# Side-chain swaps in a minibinder for 3-isopropylmalate dehydratase

The surface covered by the binder was a patch of loops beside a short stretch of strand, where exposed hydrophobic side chains lay among acidic and basic ones. It belonged to 3-isopropylmalate dehydratase from Lutibacter, possibly a single domain of the enzyme. All structures and outcomes here were computed, so they are plausible predictions that no experiment has checked.

Target sequence: MVKFNKILSTAVPLPIENITTNQIIPAQFLKTSTREGLEKKLFKDWRYHNDGSVNDDFILNKDAYFGKILITGNNFGCGKNHKNAIWAIHDYGFRVVISSSFNNNFKYNSLNNNILPAQISKGFLQTLLKITTSDPKSLILVDFEEQIVTLKDTNQSEKFEIN

Starting binder, 68 residues: MDWKKIFDEVNVEGLDLDFLKDHWQKAKELAKGGNLERAKRVIIAIADFLERLPEQKEKVKRVRKMLQ

Here is the predicted structure of the unmutated complex.
Amino acid sequence: MVKFNKILSTAVPLPIENITTNQIIPAQFLKTSTREGLEKKLFKDWRYHNDGSVNDDFILNKDAYFGKILITGNNFGCGKNHKNAIWAIHDYGFRVVISSSFNNNFKYNSLNNNILPAQISKGFLQTLLKITTSDPKSLILVDFEEQIVTLKDTNQSEKFEIN
Amino acid sequence: MDWKKIFDEVNVEGLDLDFLKDHWQKAKELAKGGNLERAKRVIIAIADFLERLPEQKEKVKRVRKMLQ
């Protein structure tokens, strides 16, 4: 039987700790019932300056960094009202978020909304952040069934937690 | 710059790499919407990735030439 529960992708490194739902999308969008267009609000306050111009220094605005995997600092998704933030992440194009820890409600809502919250050790997280920042073409394999994250260039791997 | 030729040449739909296909579609939408400079940067990012694949080297050379 062929297994199809794997993602092989480049990744976007966002080495920021304690990212809140209000940072994932602005607070006024956290409670809307409308899913359409939320992907355009993903990290809006970091992607744009106050005058509406593009903040070229923010990683999501750098076209060399792309893929289905978001790699973040610890405690991703803290705060309240997770569902709309997760919809923005998913509809922007991400399928996996890798961190060393997640807010418990973020993990629960992510799994129910087709985003994999892959929790790995702090040491491996720092390795992934460093390597993907220095080489955005680095490939990461995420095996959902075996629960393994693999950095393809080195074959370094670690089992991830979703609990 | 002949965008039709560029998108035909850099068409990654035949590759089993969904993240590249998504990025290629992004470039098409940007060009369709008139954001040609960003569309060019997205195509460059695809070409930079493809250059690591031996079978794609000649395609990458042609694409880079078209972007000049």

The binder approached with helices 2 and 3. Its F19 and F49 lay against the target's T10 and L139, its L20 rested on the target's F66, and salt bridges reached the target's D63, K68 and D135. Each candidate was made from the best design so far and compared with it.

## Candidate 1: H23K + D48E

The binder's H23, on helix 2, packed against the target's F66 and hydrogen-bonded to the backbone of D63. D48, on helix 3, only grazed the target's K137. Predicted affinity was far lower, with no reliable binding pose. A long, charged lysine may have suited the spot beside F66 poorly, though the paired swaps left the cause open.

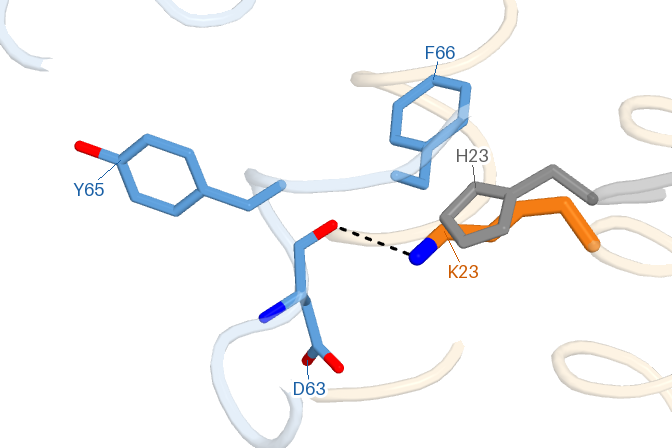
H23K beside the target's D63, Y65 and F66, with the old side chain gray, the new one orange and target residues blue. Only one of the repeated predictions is pictured each time, with dashes for its possible hydrogen bonds; some don't hold up in repeat predictions, and the text doesn't count them.

## Candidate 2: G14D

G14 sat in a binder loop without lasting contact with the target. Computed binding held about level. The aspartate also stayed clear of the target, and the swap was not kept.

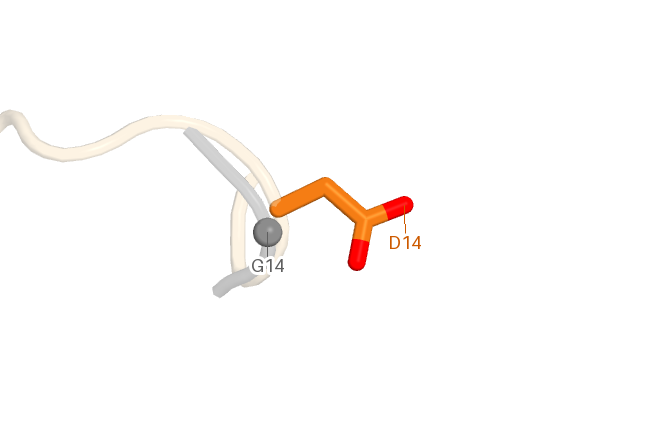
G14D, with no target residue near enough to draw.

## Candidate 3: F19M + D48R

F19, on binder helix 2, spread across the target's L8, S9, T10, F66 and L139, while D48 brushed K137. The pair came out behind in the prediction. M19 reached S9, F66 and G67 but lost the others, and R48 hardly met K137. A slender methionine probably covered this patch less well than a ring, although placing arginine near a lysine could also have contributed.

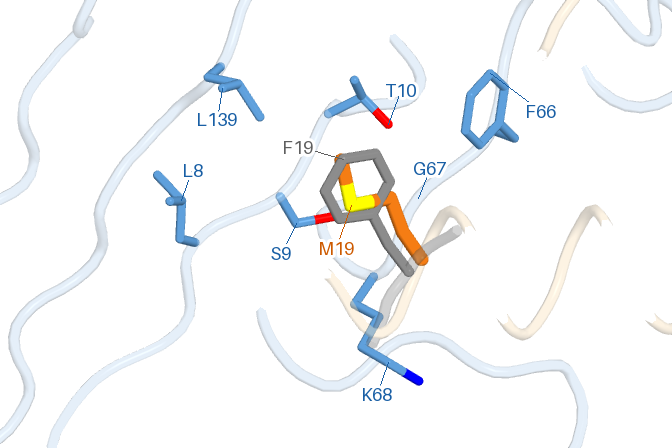
F19M among the target's L8, S9, T10, F66, G67, K68 and L139.

## Candidate 4: W24Y + R52K

The binder's W24, on helix 2, had no steady partner on the target. R52, on helix 3, leaned on the target's K137 and formed a salt bridge with D135. The modelled interface improved, and both swaps were carried forward.

K52 still leaned on K137, but now hydrogen-bonded to its backbone and paired with D153 instead of D135. Y24 remained out of contact. The compact lysine tip may have fitted better between backbone and carboxylate, but neither swap was tried alone.

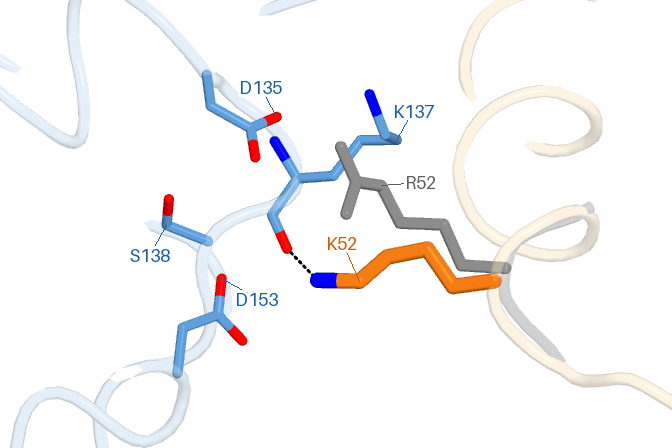
R52K with the target's D135, K137, S138 and D153.

## Candidate 5: E58D

E58 lay on binder helix 4, off the interface. Shortening it left predicted affinity essentially unchanged. D58 kept the charge and likewise found no target partner, so the swap was set aside.

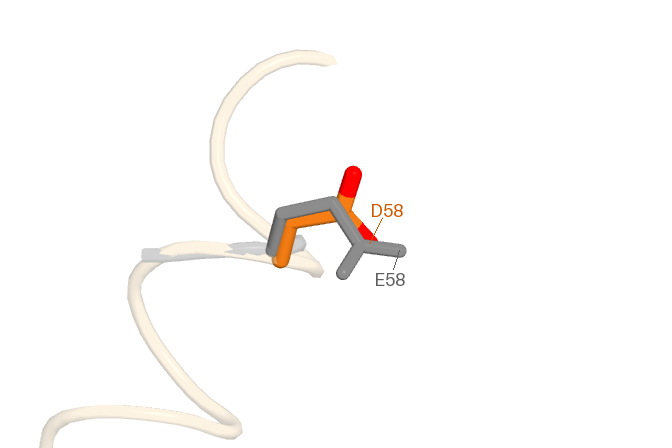
E58D, with no target residue within drawing range.

## Candidate 6: H23F

The binder's H23 still touched the target's F66 and the backbone of D63. Computed binding went down sharply, and the model could not place the binder with confidence. Because this swap stood alone, it showed that an aromatic ring was not enough here. Phenylalanine may have been too bulky or too nonpolar for the edge of the D63 loop.

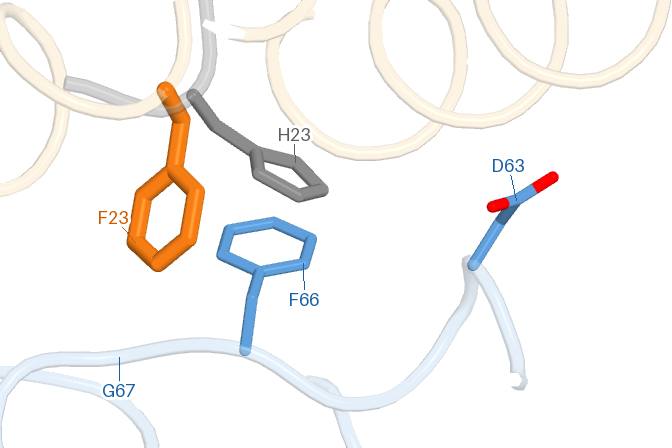
H23F next to the target's D63, F66 and G67.

## Candidate 7: F19N + V42K

The binder's F19 covered the target's S9, T10, F66 and L139, and V42, on helix 3, packed against D63. Together the swaps were expected to reduce affinity greatly. No dependable pose emerged. Both replaced hydrophobic packing with polar groups that are costly to bury, so either could have been responsible.

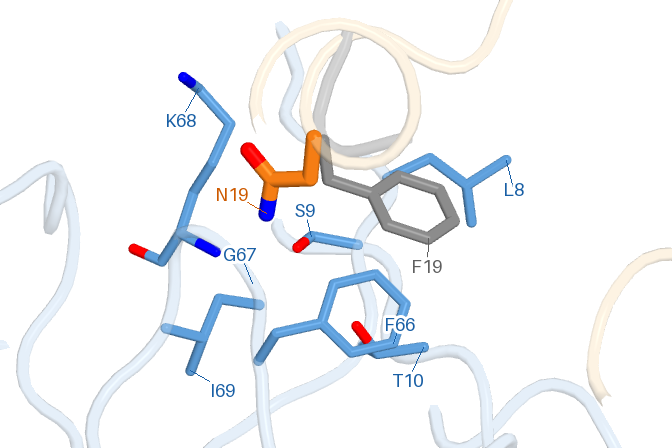
F19N, overlaid on the earlier design's pose, with the target's L8, S9, T10, F66, G67, K68 and I69.

## Candidate 8: H23Q

Glutamine replaced the binder histidine that met the target's F66 and D63 backbone. The prediction was roughly a tie, and H23 stayed. Q23 kept the F66 packing, but the hydrogen bond disappeared, as did the salt bridge from the binder's K26 to D63. Those polar links therefore seemed dispensable, and a neutral, polar side chain of similar reach sufficed.

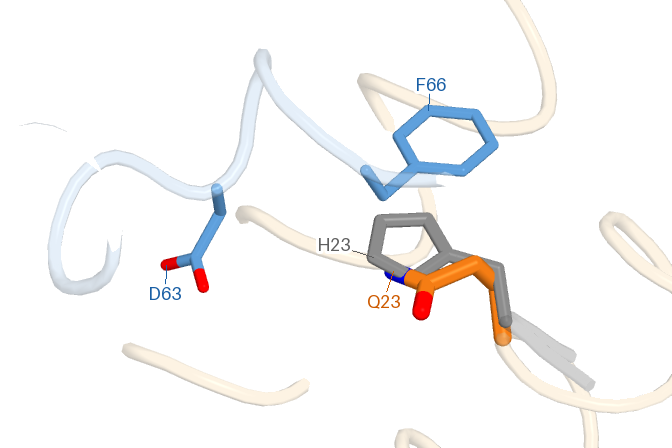
H23Q alongside the target's D63 and F66.

## Candidate 9: F19H + F49L

The binder's F19 lay over the target's S9, T10, F66 and L139, while F49, on helix 3, contacted T10, K137 and L139. The modelled interface deteriorated severely, leaving no trustworthy pose. With one ring made polar and the other replaced by a smaller side chain, the shared cover over T10 and L139 probably gave way.

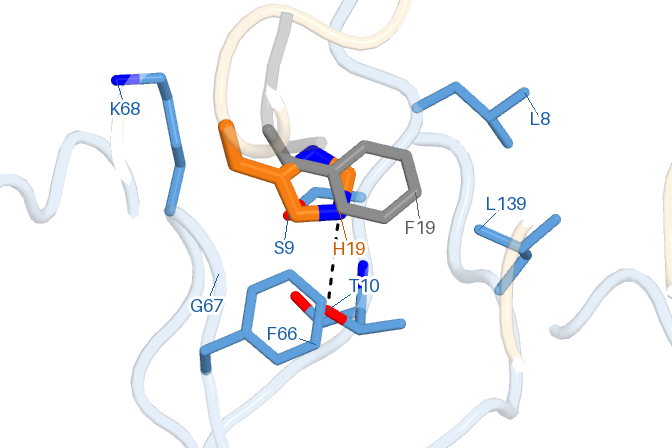
F19H amid the target's L8, S9, T10, F66, G67, K68 and L139.

## Candidate 10: H23N + L36K

The binder's H23 bridged the target's F66 and D63 backbone, whereas L36, on helix 3, made no regular target contact. Predicted affinity was lower. N23 touched F66 without the hydrogen bond, the binder's A45 newly met F66, and K36 remained unengaged. Since glutamine had lost the same bond harmlessly, asparagine's shorter reach or an effect of K36 on the binder's fold seemed likelier explanations.

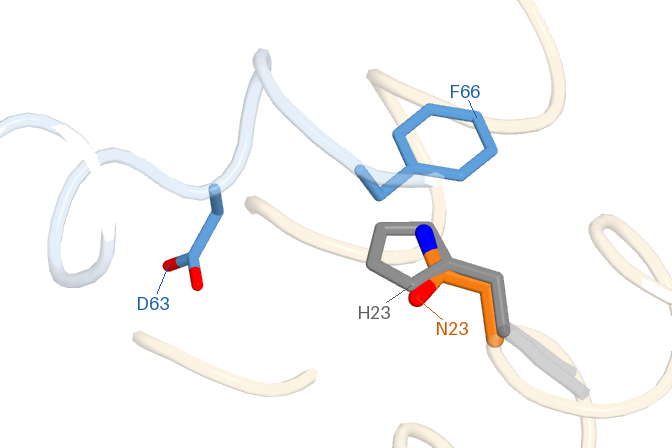
H23N near the target's D63 and F66.

## Candidate 11: W3F

W3, on binder helix 1, did not engage the target. The smaller ring made no appreciable difference to computed binding. F3 was equally uninvolved and was not adopted.

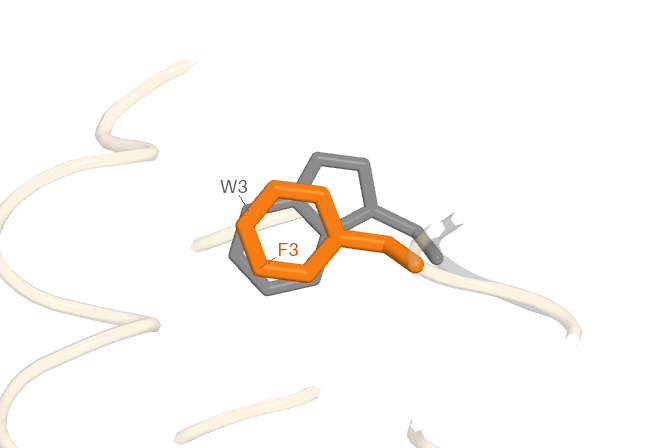
W3F, with no target residue close enough to show.

## Candidate 12: R38K

R38, on binder helix 3, packed against the target's D63 and formed a salt bridge with it. The lysine came out ahead in the prediction and joined the best design so far.

K38 itself held no steady contact, and the binder's H23, K26 and V42 also lost their links to D63. Meanwhile, its A45 settled against F66, and D48 gained a backbone hydrogen bond with K137. Loosening the hold on D63 may have let the helices seat better elsewhere, though the contacts alone did not establish why.

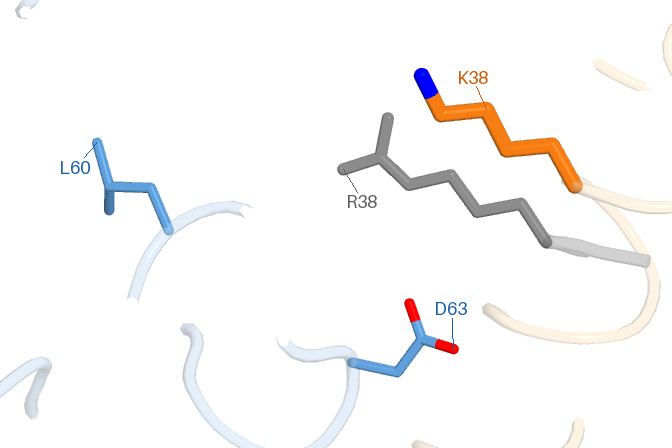
R38K with the target's L60 and D63.

## Candidate 13: F19L + F49W

The binder's F19 now spanned the target's S9, T10, F66, G67, K68 and L139, with F49 against T10, K137 and L139. Computed binding went down steeply, and the pose became uncertain. Both replacements were hydrophobic, which suggested that shape mattered too: leucine may have left a gap, or tryptophan crowded its neighbours.

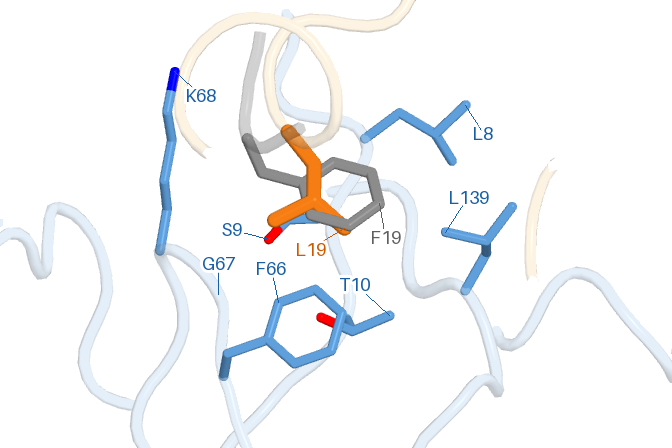
F19L against the target's L8, S9, T10, F66, G67, K68 and L139.

## Candidate 14: R41Y + F49M

R41, on binder helix 3, supplied the remaining packing and salt bridge to the target's D63, while F49 rested on T10, K137 and L139. This candidate fell far behind in the prediction and had no convincing pose. Tyrosine removed a complementary charge and methionine a rigid, flat surface, and their effects could not be separated.

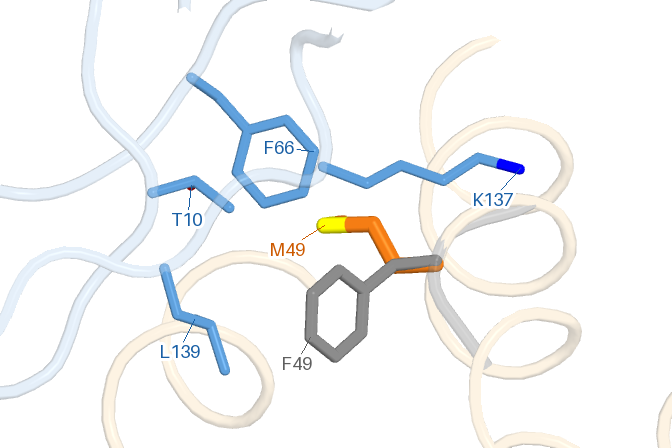
F49M, superimposed on the earlier design's pose, with the target's T10, F66, K137 and L139.

## Candidate 15: H23R + F49Y

By now the binder's H23 touched only the target's F66, and F49 retained T10, K137 and L139. Predicted affinity was much lower, with the binder's placement unresolved. Arginine put bulk and charge beside F66, while tyrosine added a hydroxyl that may have lacked room or a partner. Either could have disrupted the fit.

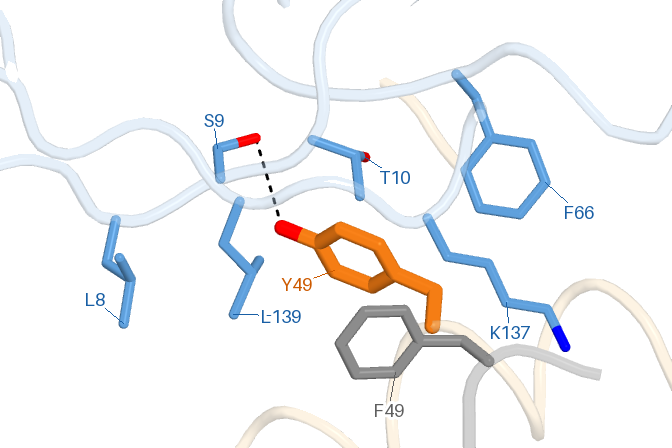
F49Y beside the target's L8, S9, T10, F66, K137 and L139.

## Candidate 16: H23M + D48Q

The binder's H23 lay against the target's F66, and D48 had its backbone hydrogen bond with K137. The modelled interface deteriorated badly, and no credible pose remained. Methionine might have repeated phenylalanine's apparent mismatch at position 23, or losing the negative charge near K137 might have hurt.

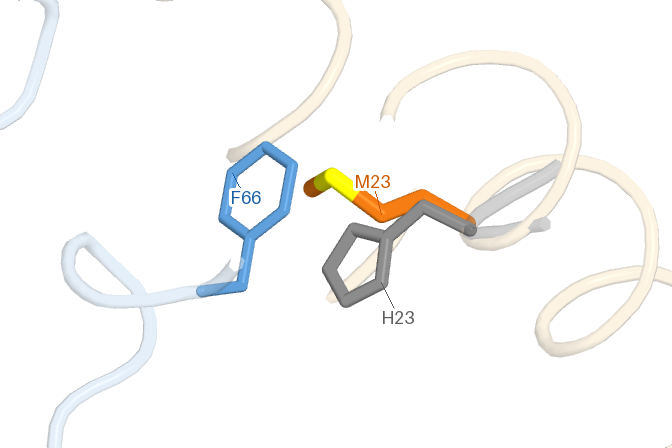
H23M, laid over the earlier design's pose, with the target's F66.

## The final design

Candidate 12 was the best overall, carrying W24Y + R38K + R52K. Its predicted affinity was far higher than that of the starting binder, and its interface was modelled with confidence.

Final sequence: MDWKKIFDEVNVEGLDLDFLKDHYQKAKELAKGGNLEKAKRVIIAIADFLEKLPEQKEKVKRVRKMLQ

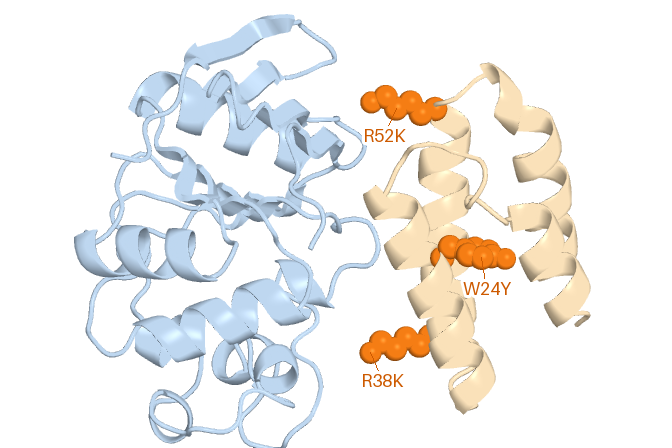
The final complex, with the target pale blue, the binder pale orange and the side chains that differ from the start as orange spheres.

## What this target wanted from a binder

The predictions favored phenylalanine at binder positions 19 and 49, covering the target's T10 and L139 and extending to F66 and K137. Every candidate that altered either ring fell behind, although each carried two swaps. The binder's L20, A45 and H23 completed the packing around F66. Position 23 accepted histidine or glutamine, whereas phenylalanine was strongly disfavored, and lysine, arginine, methionine and asparagine appeared only in losing pairs.

Around that core, the favored binder paired D22 with the target's K68, R41 with D63, and K52 with D153 and the K137 backbone, while D48 also hydrogen-bonded with K137. Lysine was preferred to arginine at position 38, so more salt bridges to D63 did not mean better computed binding. Swaps away from the interface, at positions 3, 14 and 58, offered no gain. Above all, the predictions argued against reshaping the two phenylalanines or putting a large nonpolar ring at position 23.